Researcher: The target is a universal stress protein from Clostridiaceae, possibly one domain of it.

Target sequence: MKKILIAYDGSKYANKALFKGSEIAEKFGSDLKILYVIDDTPYRKGLIEADAAFQKLKEAVLEKSQEILEKGLKNLENFSGKIDSAIEFGHPAHKIIDVAEKEEMDLIVMSNRGLGSFQKVMLGSVSHKVLSHSKVPVLIVK

Starting minibinder: MSKALELFAFLFGLELEEPAPPEEFEDEDDDEEYVEEQYPATSKDGERYEIVVYYNPEYGNFLIVLLDPDDDVVAVFGYSIDLFQ

Predicted starting complex, target first:
């Protein structure tokens, strides 16, 4: 267990993934990568303009995402290993799987607001796609 | 499979009690090819949890589900598996 990928979206539930992922990494002496994926489907679907208005919107989204990521990283101030982070545009599940494979991650850690009960396990759409299609083990926490 | 279960229990600070015998089940209307195993577990604070393991002995993919004392799911661990949707 050398490298752990944490999928982060800035929600208060995403902090569960940060805390559990860092706890695991401390136990194994692993390095962390925090990945924030900006789902760009709304921007590509409705916008064809390559003008200043679209670029300004994209810059604002990136700036907000950077603020969110920086706040998340402050929760890891006391982490003893190496922390890397990235913001990427694209489909969240695809990007998470792609980064985990290309960078040879040993574990993906994600969070959900809830996971349901034994009779009815419930995953969010991104978590479900990652669990179903990843060749890297996935831990999903509540 | 036992190695993944031991890792999972370690990560959540759980001590496995005696494992229940493996249950083999097939839904009469479905072509399911997995084994379900249930492992009672206890936290360091004495709370009772249950770990449910689903694995396919032919392909080796697995899913591990952690249940709290209220039977709510608190964690899921696995890969390449689509048992729920």
């Amino acid at each position: 267990m050398k490298k752990i990928l944490i999928a982060y979206d800035g929600s208060k539930y995403a902090n569960k993934a940060l805390f559990k992922g860092s706890e695991i990494a401390e136990k194994f002496g692993s390095d962390l990568k925090i990945l924030y994926v900006i789902d760009d489907t709304p921007y590509r679907k409705g916008l064809i303009e390559a003008d200043a208005a679209f670029q300004k919107l994209k810059e604002a989204v990136l700036e907000k995402s950077q603020e969110i990521l920086e706040k998340g990283l402050k929760n890891l101030e006391n982490f003893s290993g190496k922390i890397d982070s990235a913001i990427e545009f694209g489909h969240p599940a695809h990007k998470i799987i792609d980064v985990a494979e290309k960078e040879e991650m040993d574990l993906i850690v994600m969070s959900n607001r809830g996971l349901g009960s034994f009779q009815k396990v419930m995953l969010g759409s991104v978590s479900h796609k990652v669990l179903s299609h990843s060749k890297v083990p996935v831990l999903i926490v509540k | 499979m036992s190695k993944a279960l031991e890792l999972f229990a370690f990560l959540f600070g759980l001590e496995l009690e005696e494992p229940a015998p493996p249950e083999e089940f097939e839904d009469e209307d479905d072509d399911e090819e997995y084994v379900e195993e249930q492992y009672p577990a206890t936290s360091k604070d004495g709370e009772r949890y249950e770990i449910v393991v689903y694995y396919n002995p032919e392909y080796g993919n697995f899913l591990i589900v952690l249940l709290d004392p209220d039977d709510d799911v608190v964690a899921v661990f696995g890969y390449s598996i689509d048992l729920f949707q």

Modeller: All structures and binding changes here are computed predictions, not measurements.

Researcher: What does Y54K/F77N do? Binder Y54 grazes target F118, while F77, on strand 5, lies against target P137, V138 and L139.

Modeller: It scores far below the starting design, which remains the incumbent. No reliable complex emerges. A small polar asparagine probably suits that hydrophobic patch poorly, though Y54K may contribute.

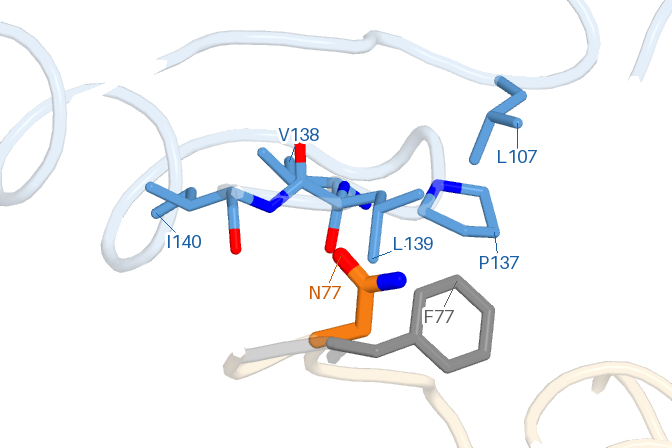
F77N, overlaid on the earlier pose near target P137, V138 and L139, with the old side chain gray, the new orange and target residues blue. These views use one predicted model apiece and draw its polar contacts as dashes; the text counts only contacts that most of the models share.

Researcher: And L11F/V74E/V76F? L11, in helix 1, contacts target I24 and F28. V74 and V76 hydrogen-bond, backbone to backbone, with target K142 and I140.

Modeller: This mutant scores below the incumbent. The backbone bonds survive, F11 adds target M1 and L107, and F76 reaches L123, but binder V52 and L67 lose target F118. The larger rings may shift the fit.

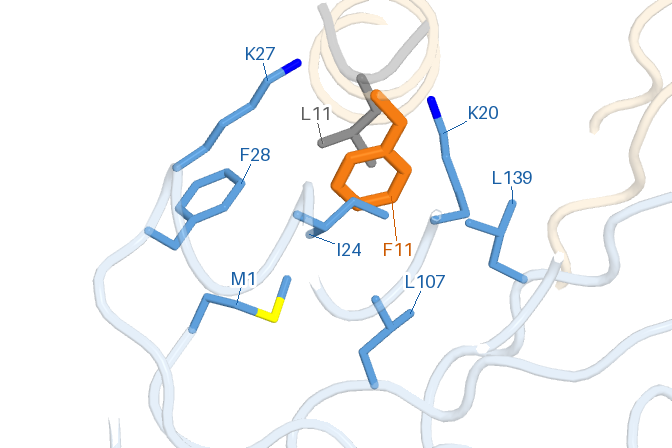
L11F beside target M1, I24, F28 and L107.

Researcher: What about A75M/D82S? A75 lightly brushes target L115 and L139 through V141; loop residue D82 hydrogen-bonds to target H128.

Modeller: It scores far below, with no dependable placement. Methionine may be too bulky where the strands meet, though the pair doesn't isolate it.

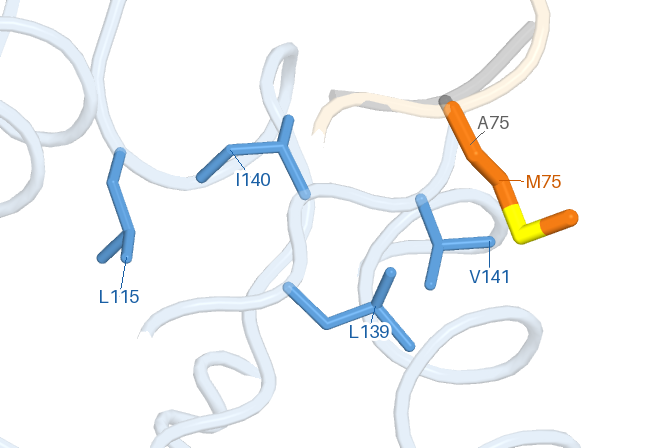
A75M near target L115, L139, I140 and V141.

Researcher: How about L67I/Y79W? L67 rests against target F118, and Y79 skims target L131 and S134 through P137.

Modeller: It scores level with the incumbent and isn't kept. I67 retains F118, W79 settles against K135 and P137, and binder S80 and I81 gain backbone bonds, without a predicted advantage.

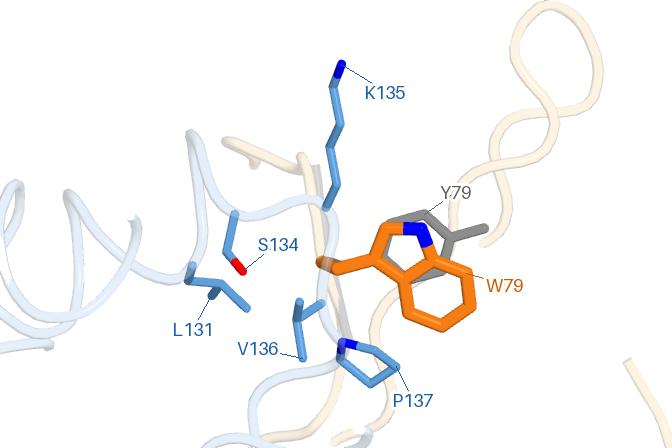
Y79W beside target K135 and P137.

Researcher: And V52I/D82S? V52, on strand 3, touches target F118, and D82 has its bond to H128.

Modeller: The incumbent stays, as the two score about alike. I52 keeps F118, while S82 only grazes target S132. The H128 bond looks dispensable, which points to A75M as the earlier problem.

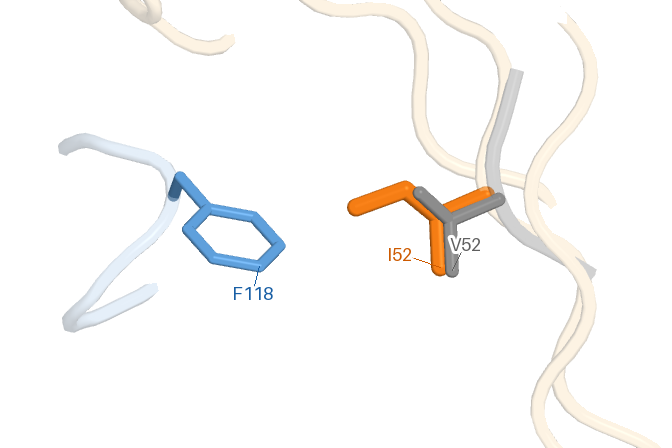
V52I beside target F118.

Researcher: What of D29N/Y34E? Neither loop residue has a lasting contact with the target.

Modeller: This scores above the incumbent and replaces it. Both positions remain out of contact. Binder L7 gains target M1, and Y59 gains L123 and a bond to V121's backbone, while V73 loses G116. Any effect is presumably indirect; the contacts don't explain it.

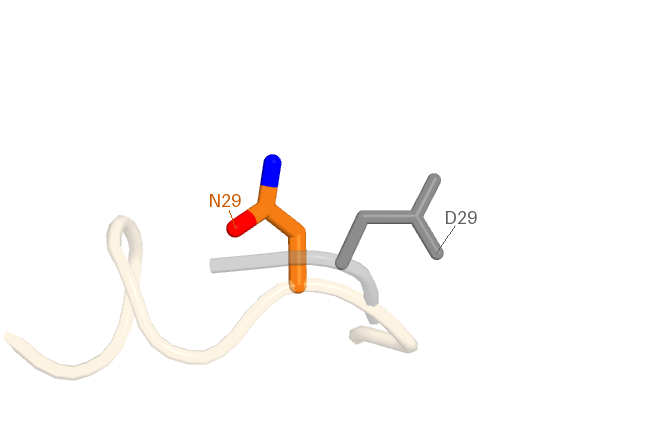
D29N, with the old binder overlaid on the new pose and no target residue close enough to draw.

Researcher: How does Q38I/V73G fare? Q38 brushes target F118, and loop residue V73 leans on target L115 and S117.

Modeller: Below the new incumbent. I38 makes no stable contact, and G73 trades side-chain packing for a backbone bond to target G116. Either substitution could be responsible.

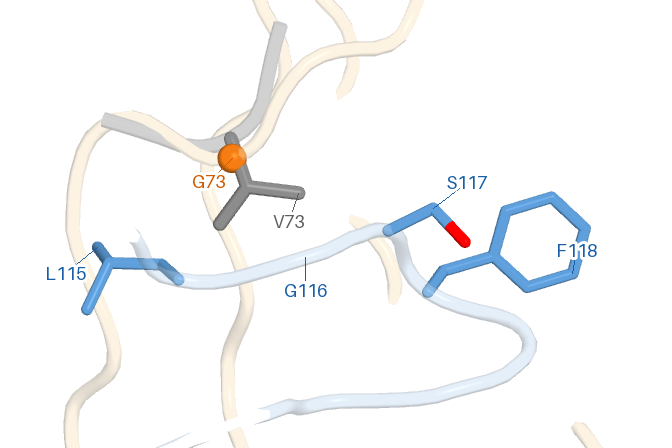
V73G near target L115, G116, S117 and F118.

Researcher: And F12L/L63S? F12, in helix 1, contacts target K20 and L139; L63, on strand 4, meets target L131.

Modeller: The mutant scores below the incumbent. L12 only skims K20, S63 scarcely reaches L131, and binder L11 loses its backbone bonds to target K20 and K27. Shrinking both side chains probably leaves hydrophobic surface less well covered.

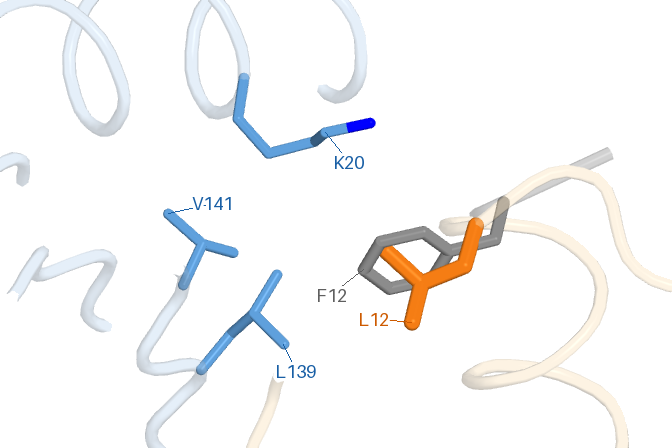
F12L near target K20, L139 and V141.

Researcher: What about F12Y/F77W? The phenylalanines share target L139, with F12 also on K20 and F77 on P137 and V138.

Modeller: It scores roughly even, so it isn't adopted. Y12 keeps K20 but leaves L139, while W77 covers L107, P137 and L139. There seems to be room for a larger ring at 77.

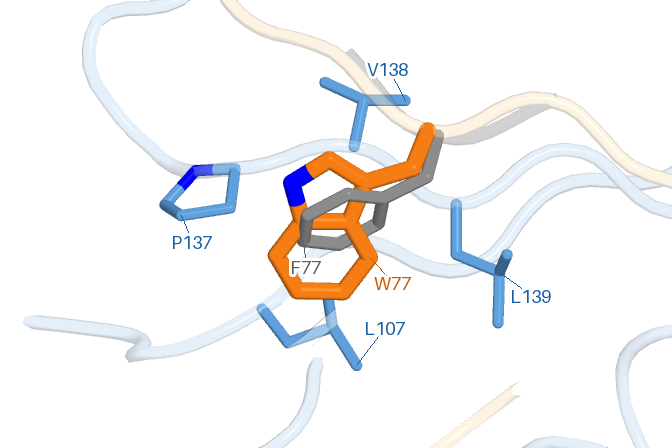
W77 from F77W beside target L107, P137 and L139.

Researcher: And V52I/F77Y, where the old residues touch target F118 and P137 through L139, respectively?

Modeller: That scores below the incumbent. I52 holds F118, but Y77 loses V138, and binder F84 loses P137. Since V52I appeared in a neutral mutant, tyrosine is the likelier cause, perhaps because its hydroxyl fits this nonpolar patch badly.

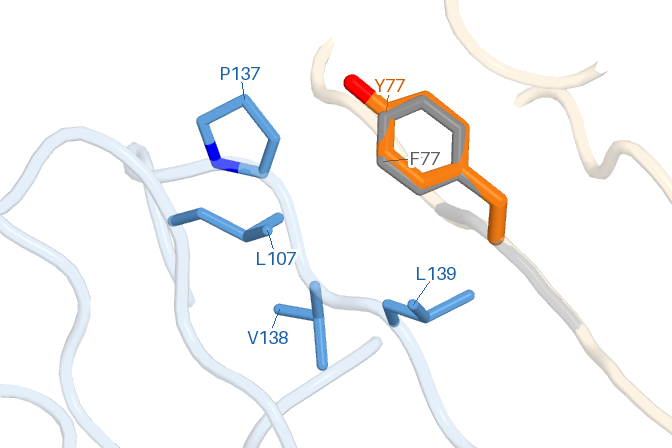
F77Y near target P137, V138 and L139.

Researcher: What does V65L/V73G/V76I give? V65 grazes target V121, V73 touches L115 and S117, and V76 contacts L115 and V121 while pairing with I140.

Modeller: It scores far below, and the binder finds no convincing position. Crowding by L65 and I76 together is conceivable, but no contacts are available to check.

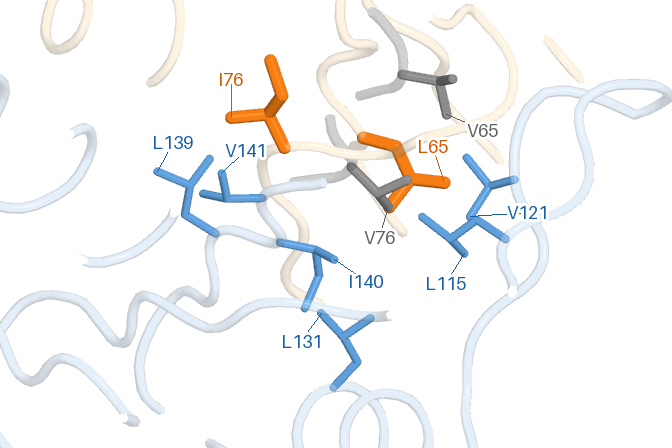
V76I and V65L near target L115, V121, L131 and I140.

Researcher: How about Y54D/E58G? Y54 now brushes target V121, and loop residue E58 lies against target H128.

Modeller: This falls far below the incumbent. Neither replacement holds a target contact, and binder Y59 and V76 lose their links to V121. Replacing a strand's aromatic ring with a charge, or loosening the loop with glycine, may unsettle this region.

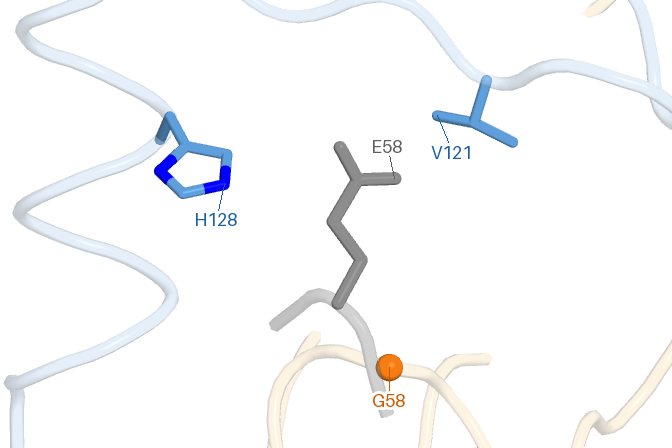
E58G near target V121 and H128.

Researcher: And F12L/Y59E? F12 touches target K20 and L139. Y59 bonds to target V121's backbone and contacts L123, H128 and L131.

Modeller: The incumbent stays, since this scores below it. L12 retains both partners, though binder L11 again loses its backbone bonds. E59 meets only target S132; a carboxylate is probably a poor substitute for a ring against leucines.

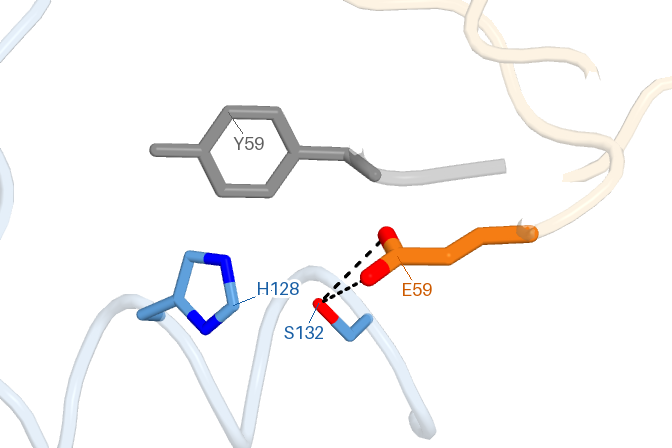
Y59E near target H128 and S132, with the old binder overlaid on the new pose.

Researcher: What about L11D/F12Q/Y59A? L11 contacts target I24 and F28, F12 contacts K20 and L139, and Y59 spans L123, H128 and L131.

Modeller: It scores far below, without a trustworthy binding arrangement. These substitutions strip away large hydrophobic side chains, and burying aspartate at 11 would likely be costly.

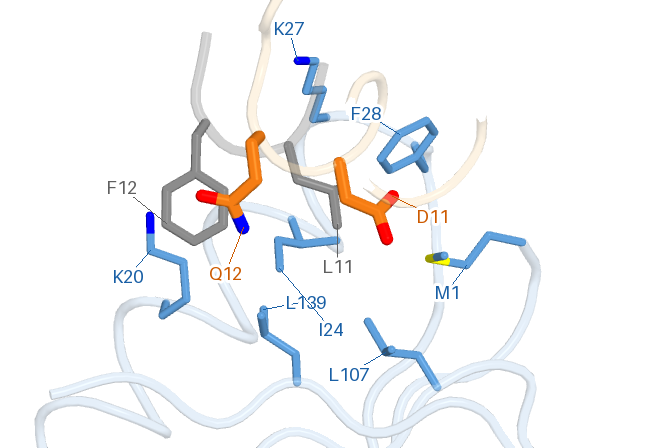
L11D and F12Q near target K20, I24, F28 and L139.

Researcher: And L7P/F12L? L7, in helix 1, touches target M1 and F28, while F12 touches K20 and L139.

Modeller: The result is far below the incumbent. P7 has no persistent contact, L12 keeps only L139, and L11's backbone bonds disappear. Proline lacks the amide hydrogen a helix needs, which may explain the steeper drop than in the other F12L mutants.

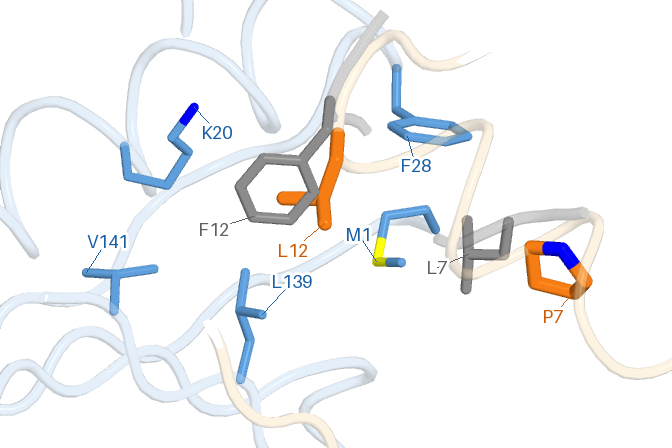
F12L and L7P near target M1, K20, F28 and L139.

Researcher: How does F10V/V73D do? F10 lies against target K27 and F28, its backbone bonding to K27. V73 touches target L115 and S117.

Modeller: It scores below. V10 keeps F28 and the bond but loses packing with K27. D73 retains its neighbours and adds hydrogen bonds to target F118 and K142. These contacts don't clearly explain the decline.

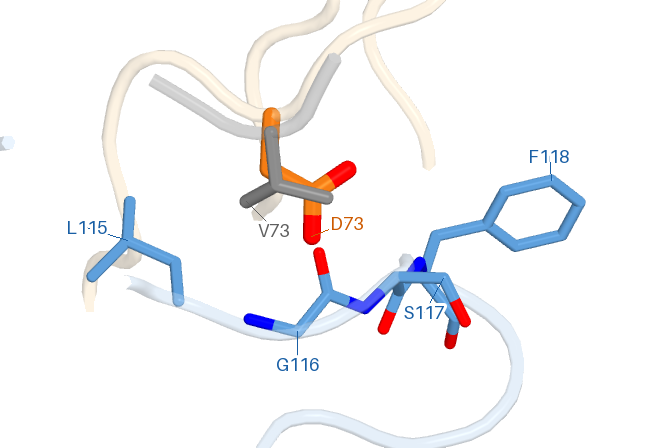
V73D near target L115, S117 and F118.

Researcher: What of L11M/V76I? L11 contacts target I24 and F28, with backbone bonds to K20 and K27. V76 touches target L115 and V121 and pairs with I140.

Modeller: Scoring above the incumbent, it takes over. M11 keeps I24 and its bonds but leaves F28; I76 keeps L115 and I140 but leaves V121. Binder V73 regains target G116, and F77 gains L107. Flexible methionine and strand-friendly isoleucine may seat the binder better, though neither is isolated. V76I alone seems unlikely to explain the earlier collapse.

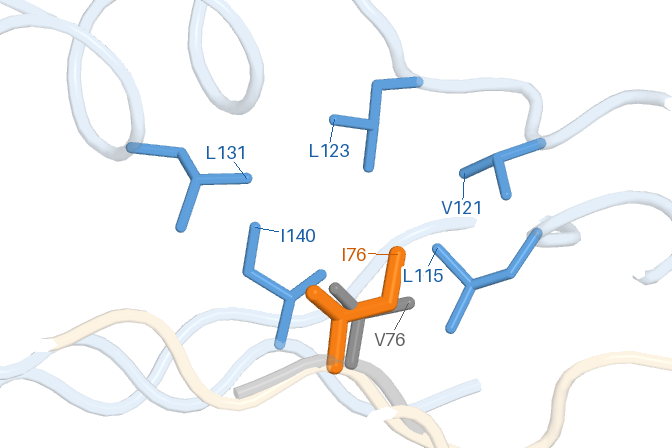
V76I near target L115, V121 and I140.

Researcher: And F10E/F12M/V73G? F10 touches target K27 and F28, F12 touches K20 and L139, and V73 lies along L115 through S117, bonding to G116.

Modeller: It scores above the incumbent and is carried forward. E10 keeps F28 and the K27 backbone bond, M12 keeps both partners, and G73 keeps only the G116 bond. Binder F8 gains target L139, and M11 gains F28 and L107 while losing its backbone bonds. Helix 1 may nestle in better. V73G also appeared in lower-scoring mutants, so it can't claim the credit.

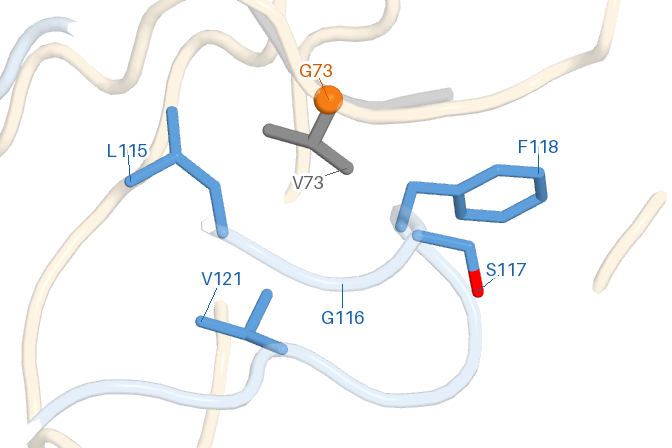
V73G beside target L115, G116, S117 and F118.

Researcher: Which design is best overall?

Modeller: That one, which scores far above the start and has a confidently predicted interface. It carries F10E/L11M/F12M/D29N/Y34E/V73G/V76I.

Final sequence: MSKALELFAEMMGLELEEPAPPEEFEDENDDEEEVEEQYPATSKDGERYEIVVYYNPEYGNFLIVLLDPDDDGVAIFGYSIDLFQ

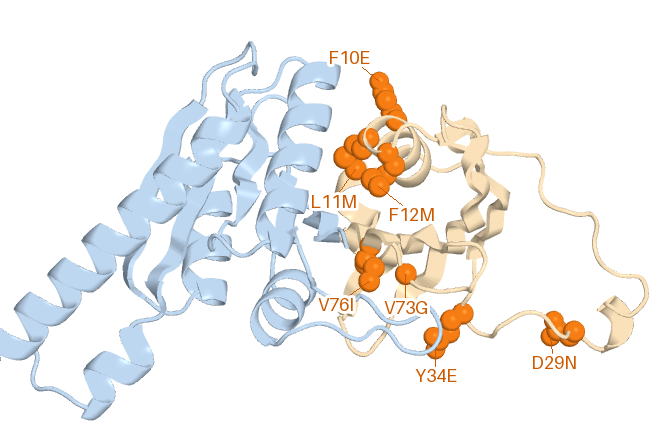
The final complex, with the target pale blue, the binder pale orange and side chains changed from the start as orange spheres.

Researcher: What does this target want from a binder?

Modeller: The predictions favor a strand whose backbone pairs with target V138, I140 and K142 through binder 78, 76 and 74. Along it, they favor small alanine at 75, isoleucine or valine at 76, and phenylalanine, or possibly tryptophan, at 77 against target L107, P137 and L139.

They also favor an unbroken helix with hydrophobic residues at 7, 8, 11 and 12 covering target I24, F28, L107 and L139, with methionine at 11 and 12 in the best design. Binder Y59 and L63 cover the region around target L131, while V52, Y54 and V65 surround target F118.

Mutants score lower with helical proline, bulk at 75, or polar replacements at 11, 54, 59, 63 and 77, so these are best avoided, although each came with other substitutions. Extra hydrogen bonds alone don't ensure stronger predicted binding.